# Fitting a nanobody to a bacterial PE-PGRS family protein

This site on a bacterial PE-PGRS family protein posed a problem of mixed chemistry. Hydrophobic side chains lay beside charged residues and exposed backbone, so a binder had to cover greasy surface without leaving buried polar groups unpaired.

Target sequence, possibly one domain of the protein: MITVNVKPGSKKGPLVQTHDDGTLTIYVPERAVDGKANEAVTKLLAAHLGVPKSRLELVSGATARVKRFRVTP

Starting nanobody: QVQLVESGGGLVQPGGSLRLSCAASGFNFSKSAMTWVRQAPGKGPEWIAVIIGNVPLYRTDSTKGRFTISRDNAKNTLYLQMTSLKPEDTALYYCAKGSDTESGFDYRGPGTQVTVSS

In silico complex, binder last:
């Protein structure tokens, strides 16, 4: 389970920052925290982890800034 | 320039142990998630473990409980401790660094061969 704190509407984006506790902050230029933002966050997370995007599943937080993902085998 | 170099592979008997190392340079290692991937002959790449900050995440079905990912940020080195090795663990093992941006560009090392055979 991977916890991501999304910063929408950010001029910093696209950007991924990792933290020592295993959480991430992902900055995206998209303003909302739903559909378009979820797609952008998933793409950035996959690239950052070096795994295919299809191996990431959004488990919770579809409309929230704090999102949780699972990496599937 | 990003550089990743693996070492520690070799020939080992079933039940044996190996520790793989991945020496990293040219990027901020401590702020990057790092991944171990393996590729057996005739198969696609298989991710094994990712370490995000100081928190490991493992693939649960093929290496459960036998492999440990760790990192030493002072030495810019990623490790994979492998125990109870089986013939099906035979593969080229390489480390990977993902992108910090949407560029999607992956960096990987040339890999180190692990062969588990009597």
């Amino acid at each position: 389970m991977i916890t991501v704190n999304v910063k929408p509407g950010s001029k910093k984006g696209p950007l991924v920052q990792t933290h020592d506790d295993g959480t991430l902050t992902i900055y995206v230029p998209e303003r909302a925290v739903d559909g378009k933002a979820n797609e952008a966050v998933t793409k950035l997370l996959a690239a950052h982890l070096g795994v295919p995007k299809s191996r990431l599943e959004l488990v919770s937080g579809a409309t929230a800034r704090v999102k949780r993902f699972r990496v599937t085998p | 320039q990003v550089q990743l170099v693996e070492s520690g592979g070799g020939l080992v008997q079933p039940g044996g142990s190996l520790r793989l190392s991945c020496a990293a340079s040219g990027f901020n290692f401590s702020k990057s998630a790092m991944t171990w991937v393996r590729q057996a002959p005739g198969k696609g790449p298989e991710w094994i473990a990712v370490i995000i900050g100081n928190v490991p995440l493992y693939r649960t079905d093929s290496t459960k409980g036998r492999f440990t990912i760790s990192r030493d940020n002072a030495k810019n080195t990623l490790y994979l401790q492998m125990t109870s090795l089986k013939p099906e663990d035979t593969a080229l093992y390489y480390c990977a660094k993902g992108s910090d941006t949407e560029s999607g560009f992956d960096y990987r090392g040339p890999g180190t061969q692990v062969t588990v055979s009597s």

Nothing here was measured: the structures were predicted, and each effect on binding was inferred from a model's assessment of the interface. Every step applied swaps to the baseline, the best design so far. Numbering ran sequentially along each chain, without an antibody scheme.

## CDR1, CDR2 and the base of CDR3

Step 1 was G53N+L57F+G98H. Binder Gly53 had grazed target His19 and Asp20, Leu57 had rested on target Ile2 and Val71, and Gly98 had shared a backbone hydrogen bond with target His48. The variant ranked far lower and had no reliable pose. Added bulk may have crowded the interface.

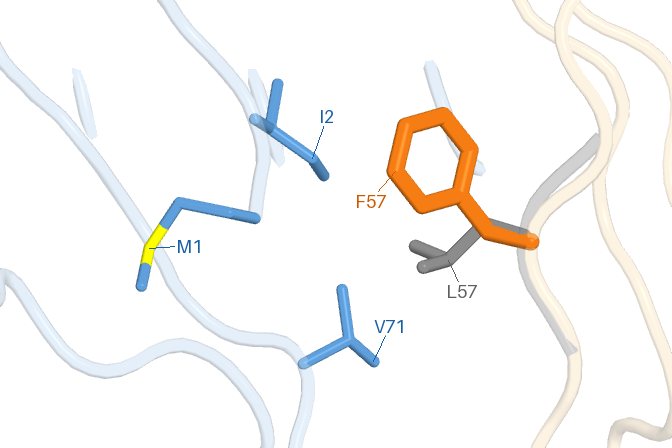
L57F overlaid on the earlier pose near target Met1, Ile2 and Val71, with the old side chain gray, the new one orange and target residues blue. The close-ups each come from a single predicted structure, whose polar contacts are dashed; the text goes by what most predictions agree on, which may be fewer bonds.

Step 2 made the single swap A33S, where the alanine had lightly touched target Thr18, His48 and Leu49. It ranked higher and became the baseline. Ser33 packed against target His48 and hydrogen-bonded to it. This small hydroxyl apparently outweighed the loss of Gly98's backbone bond and of Ile52's packing on target Thr18.

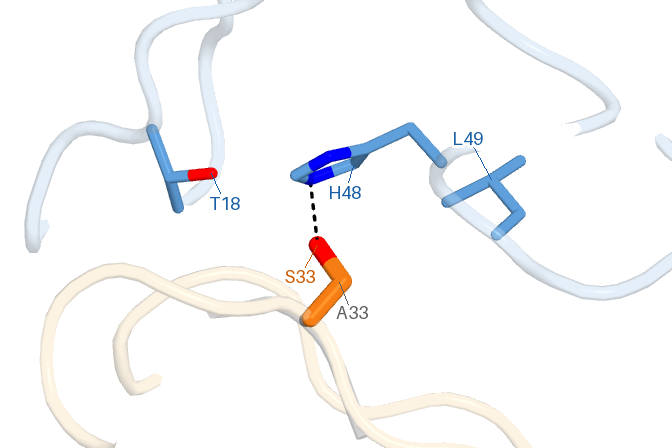
A33S beside target Thr18, His48 and Leu49.

Step 3, S33Y+G98Y+E102M, replaced that serine along with Gly98 and Glu102, which had both brushed the target helix around Ala47. It underperformed badly in silico, and no confident placement emerged. Two aromatic rings probably needed more room than the helix left.

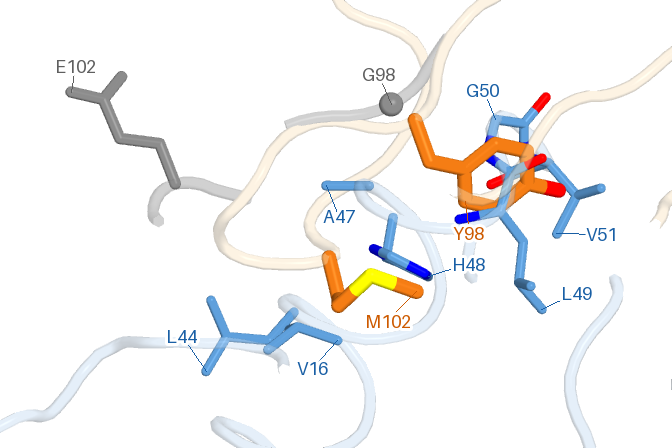
G98Y+E102M overlaid on the earlier pose near target Leu44, Ala47 and His48.

Step 4 tried V50L+G53E+V55Y. Binder Val50 had packed against target Leu49, Gly53 had skimmed target Thr18 to Asp20, and Val55 had covered target Asp21 and Gly22. The result ranked much worse, with its pose unresolved. Crowding was one possible cause, and a glutamate facing an acidic loop was another.

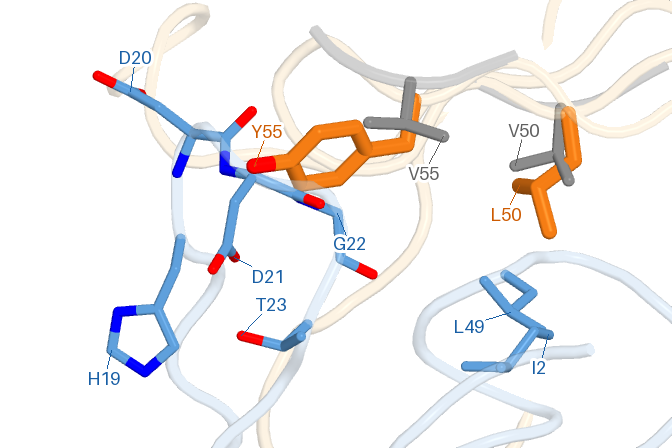
V50L+V55Y overlaid on the earlier pose near target Asp21, Gly22 and Leu49.

## The hydrophobic center and the adjoining helix

Step 5 was T35V+I52N+L57V. Binder Thr35 had hydrogen-bonded to the backbone of target Leu49, Ile52 had nestled among target Ile2, Gly22, Leu24 and Leu49, and Leu57 had met target Ile2 and Val71. The design ranked far lower and could not be placed confidently. Removing a bonding hydroxyl and putting an amide among hydrocarbons were both plausible costs.

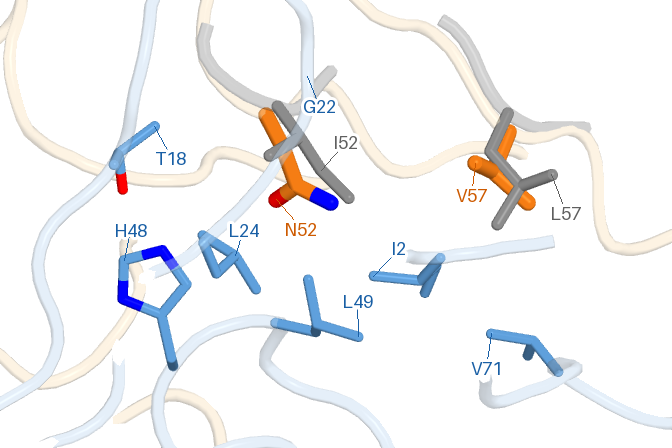
I52N+L57V overlaid on the earlier pose near target Ile2, Leu24 and Val71.

Step 6, T35L+I52K+T101M, revisited those contacts of Thr35 and Ile52 and changed Thr101, which had grazed target Pro14, Leu15 and Leu44. It ranked far worse, again without a dependable pose. Leucine lacked the hydroxyl, and lysine would probably have buried an unpaired charge.

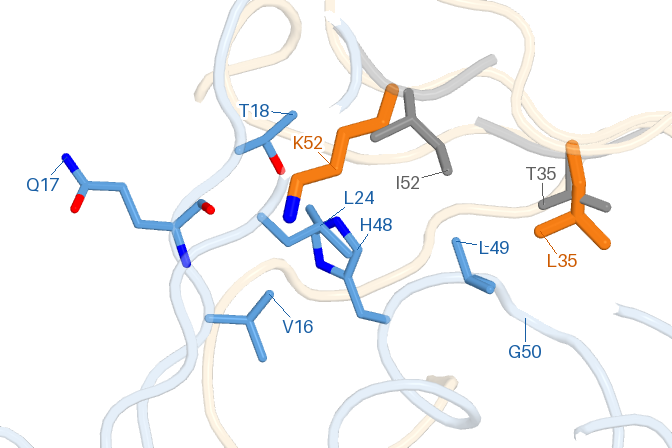
T35L+I52K overlaid on the earlier pose near target Thr18, Leu24 and Leu49.

In step 7, G98W+S99T+S103Q enlarged three CDR3 residues that had only skimmed the target helix between Lys43 and His48. This variant heavily underperformed in silico, and its placement was uncertain. Light contact may not have meant spare room, particularly for tryptophan.

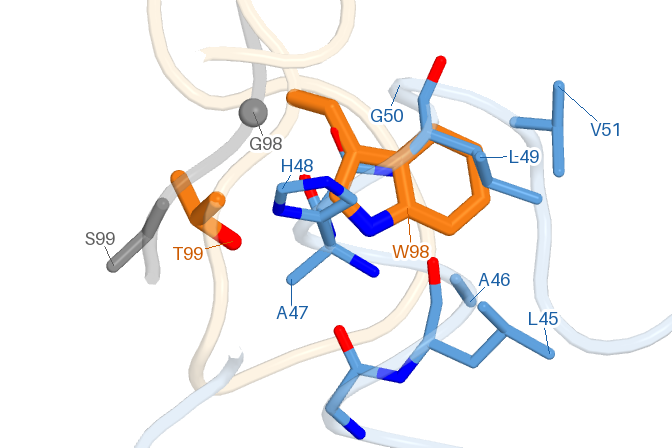
G98W+S99T overlaid on the earlier pose near target Ala47, His48 and Leu49.

## The rim of the site

Step 8 combined L57K+E102P+D106A. Binder Leu57 had lain against target Ile2 and Val71, Glu102 had brushed target Leu44 and Ala47, and Asp106 had scarcely reached target Gly50. The combination ranked better, and all three swaps entered the baseline.

Lys57 kept the packing on target Ile2 and hydrogen-bonded to the backbone of target Met1. Pro102 settled against target Pro14 and Leu44, while Ala106 made no lasting contact. Framework Trp47 gained a bond to the backbone of target Leu49, although Ile52 stopped packing on that residue. Lysine's greasy stem and polar tip may have suited this edge, as proline's ring may have suited its nonpolar patch.

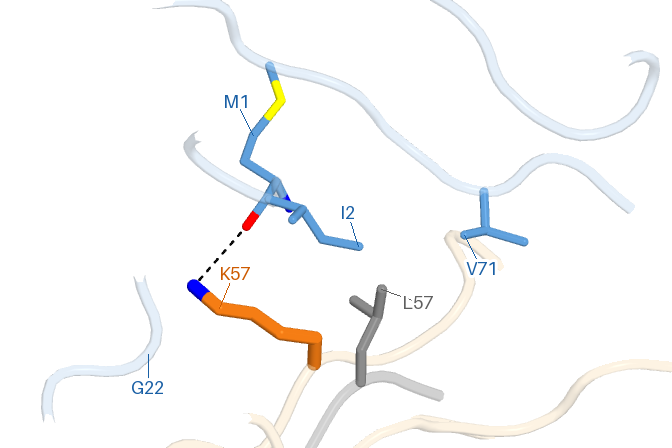
L57K beside target Met1, Ile2, Gly22 and Val71.

Step 9 was G53R+R59Y+S103D. Binder Gly53 had grazed target His19 and Asp20, Arg59 had lain along target Val71 to Pro73, and Ser103 had lacked a steady partner. The variant outperformed the baseline in silico and replaced it.

Arg53 stretched along target Thr18 to Asp20, hydrogen-bonding to the threonine's side chain and backbone and forming a salt bridge with the aspartate. Asp103 paired with target Lys43, while Tyr59 held no stable contact. The pose shifted, moving binder Trp47 onto target Gly50, Pro52 and Arg55. Complementary charges probably helped, though no single swap could be credited.

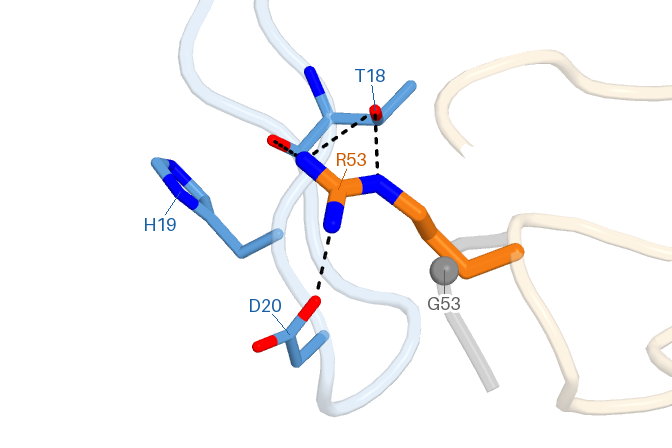
G53R beside target Thr18, His19 and Asp20.

## The polar contacts

Step 10, S33T+T35Y+R53N, changed the binder's partners for target His48, the Leu49 backbone, and Thr18 and Asp20, respectively. It ranked much lower and yielded no trustworthy pose. Asparagine could not keep the salt bridge, and tyrosine may have been too large for position 35.

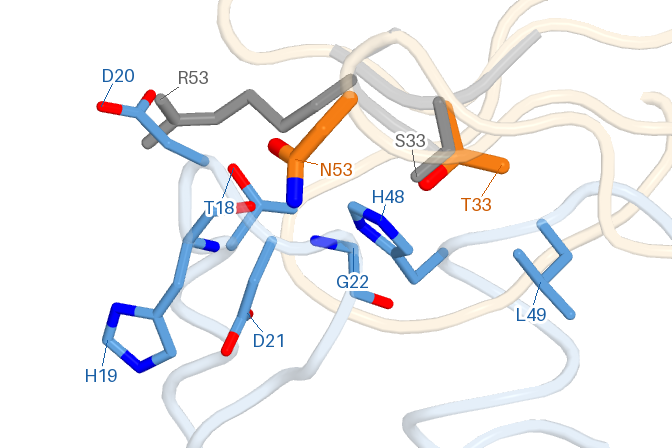
S33T+R53N overlaid on the earlier pose near target Thr18, Asp20 and His48.

Step 11 tried K31G+K57S+D103E. Binder Lys31 had bonded through its backbone to target Thr18, Lys57 had by now packed on target Ile2 and bonded to the Gly22 backbone, and Asp103 had paired with target Lys43. The design ranked worse. Glu103 preserved the salt bridge, but Gly31 lost its contact and Ser57 only brushed the target, suggesting that the cost lay with the two shortened residues.

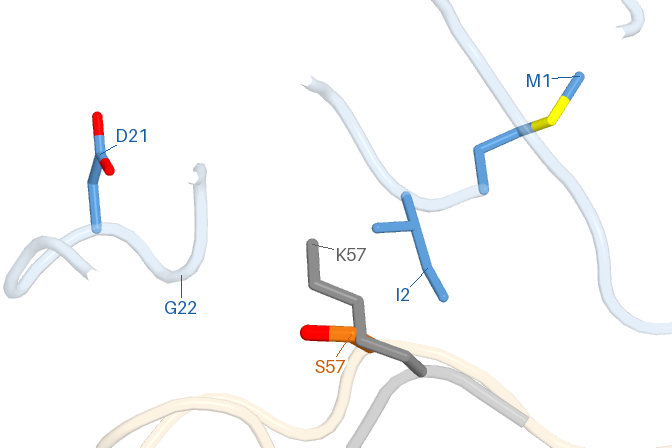
K57S beside target Met1, Ile2, Asp21 and Gly22.

Step 12 was Y58L+S99T+D103L. Binder Tyr58 had hydrogen-bonded to target Arg55 and leaned on target Val71, Ser99 had shared a backbone bond with target Ala47, and Asp103 had held its salt bridge. This set underperformed in silico. Neither leucine engaged the target steadily, and the lost contacts apparently outweighed Thr99's added backbone bond to target His48.

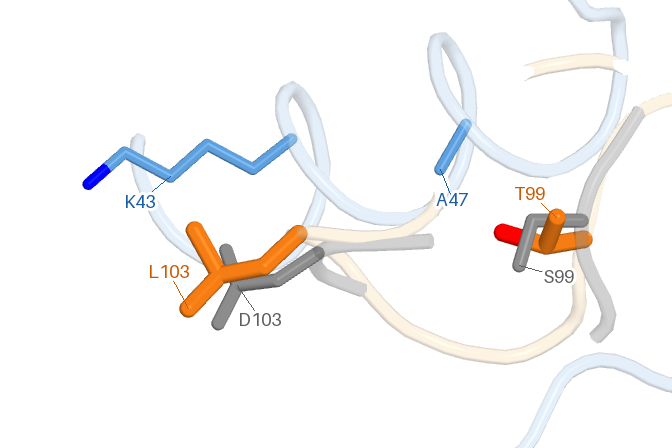
S99T+D103L beside target Lys43 and Ala47.

## Around the end of the target helix

Step 13 introduced V50W+K57Y+G98T. Binder Val50 and Gly98 had lightly touched the target at or around Leu49, while Lys57 had engaged target Ile2 and Gly22. It ranked far lower. Yet Trp50 and Thr98 both gained packing and bonds to the target backbone, and Tyr57 kept much of lysine's role. The new contacts did not explain the drop, but binder Thr35 and Ile52 both lost hold of target Leu49, perhaps displaced by the bulk.

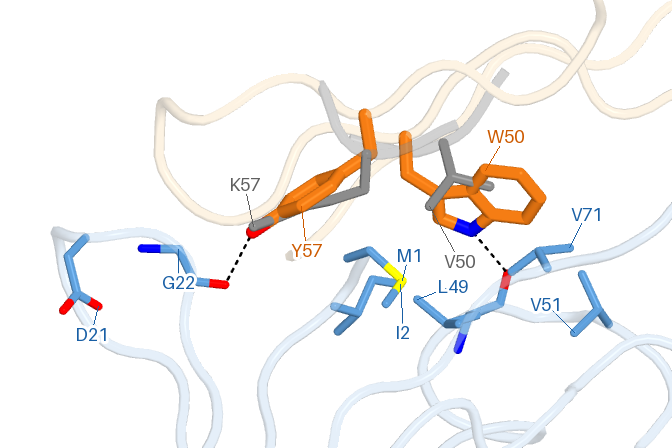
V50W+K57Y beside target Ile2, Gly22, Leu49 and Val71.

Step 14 was V50W+I52L+T101I. Binder Val50 and Thr101 had grazed target Leu49 and Ala47, respectively, and Ile52 had sat among target Ile2, Thr18, Gly22 and Leu49. The variant ranked much worse. Trp50 took over target Ile2 and Leu49, Leu52 packed toward target Thr23 and Leu24, and Ile101 remained peripheral. Thr35 lost its bond in both Trp50 variants, suggesting that the large ring disturbed it.

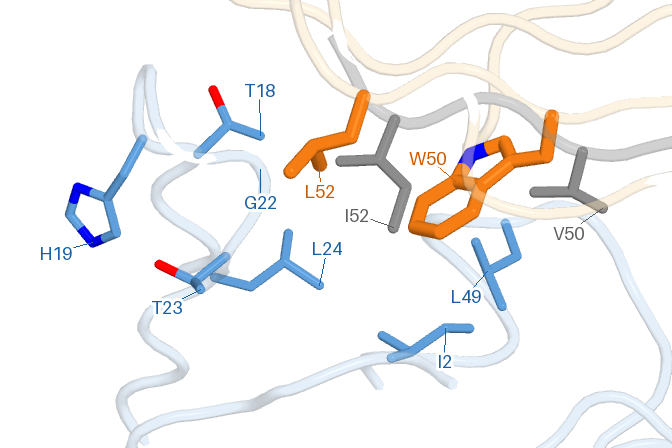
V50W+I52L beside target Ile2, Thr18, Leu24 and Leu49.

Step 15, T35I+V55A+G98L, replaced the threonine bonded to target Leu49, the valine resting on target Gly22 and the glycine skirting the helix end. It underperformed severely in silico, leaving no credible pose. The missing hydroxyl and bulk at position 98 were again suspects.

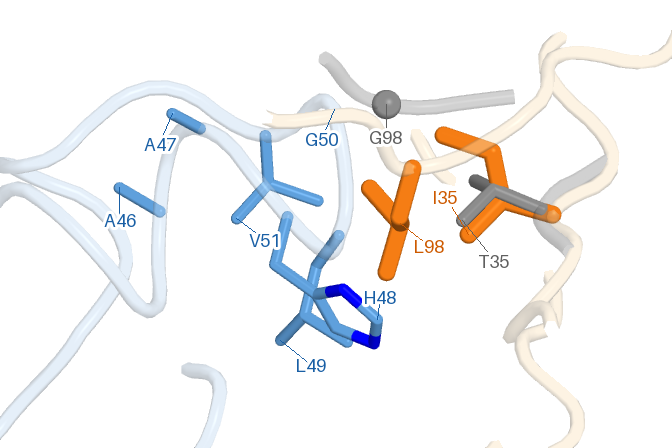
T35I+G98L overlaid on the earlier pose near target His48, Leu49 and Gly50.

Step 16, V55W+Y58V+G98W, changed the same valine and glycine, plus Tyr58, the partner of target Arg55 and Val71. It ranked far worse and could not be positioned reliably. The two tryptophans may have prevented a close approach.

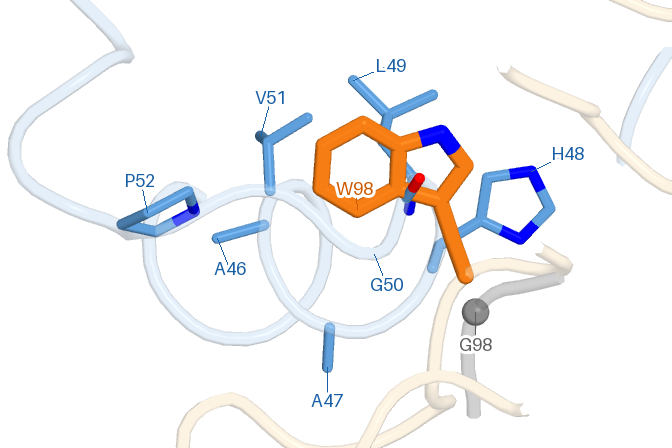
G98W overlaid on the earlier pose near target Ala47 to Val51.

## What this target wanted

The best design came from step 9 and ranked far higher than the start, with a confidently predicted interface. It carried A33S+G53R+L57K+R59Y+E102P+S103D+D106A.

Final sequence: QVQLVESGGGLVQPGGSLRLSCAASGFNFSKSSMTWVRQAPGKGPEWIAVIIRNVPKYYTDSTKGRFTISRDNAKNTLYLQMTSLKPEDTALYYCAKGSDTPDGFAYRGPGTQVTVSS

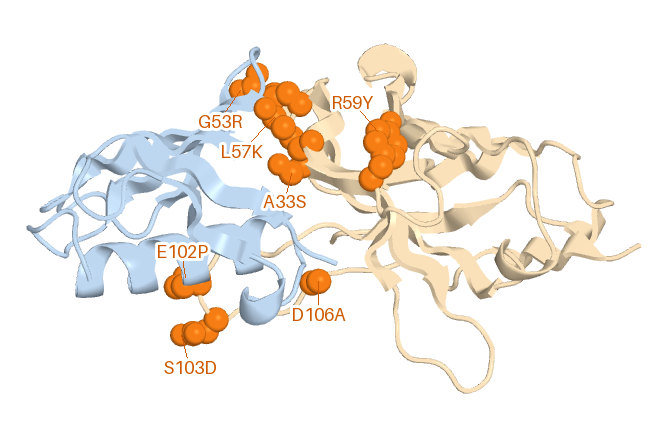
The final complex, with the target pale blue, the binder pale orange and side chains that differ from the start as orange spheres.

At the center, the predictions favored small hydroxyl residues: Ser33 for target His48 and Thr35 for the target's Leu49 backbone. Around them they favored hydrophobic packing, with Ile52 on target Ile2 and Leu49, Val55 on target Gly22, Trp47 on target Val51 and Pro52, and Pro102 on target Pro14 and Leu44.

At the rim, they favored complementary charges, with Arg53 facing target Asp20 and Asp103 facing target Lys43. Side chains able both to pack and to hydrogen-bond suited the edges: Lys57 at target Ile2 and Gly22, and Tyr58 at target Val71 and Arg55. Backbone bonds from binder Lys31 and Ser99 completed the interface.

The predictions disfavored designs that enlarged binder Gly98 or Val50, or replaced Thr35, Ile52 or Val55. Only A33S was tested alone, so the other preferences remained inferences from grouped swaps.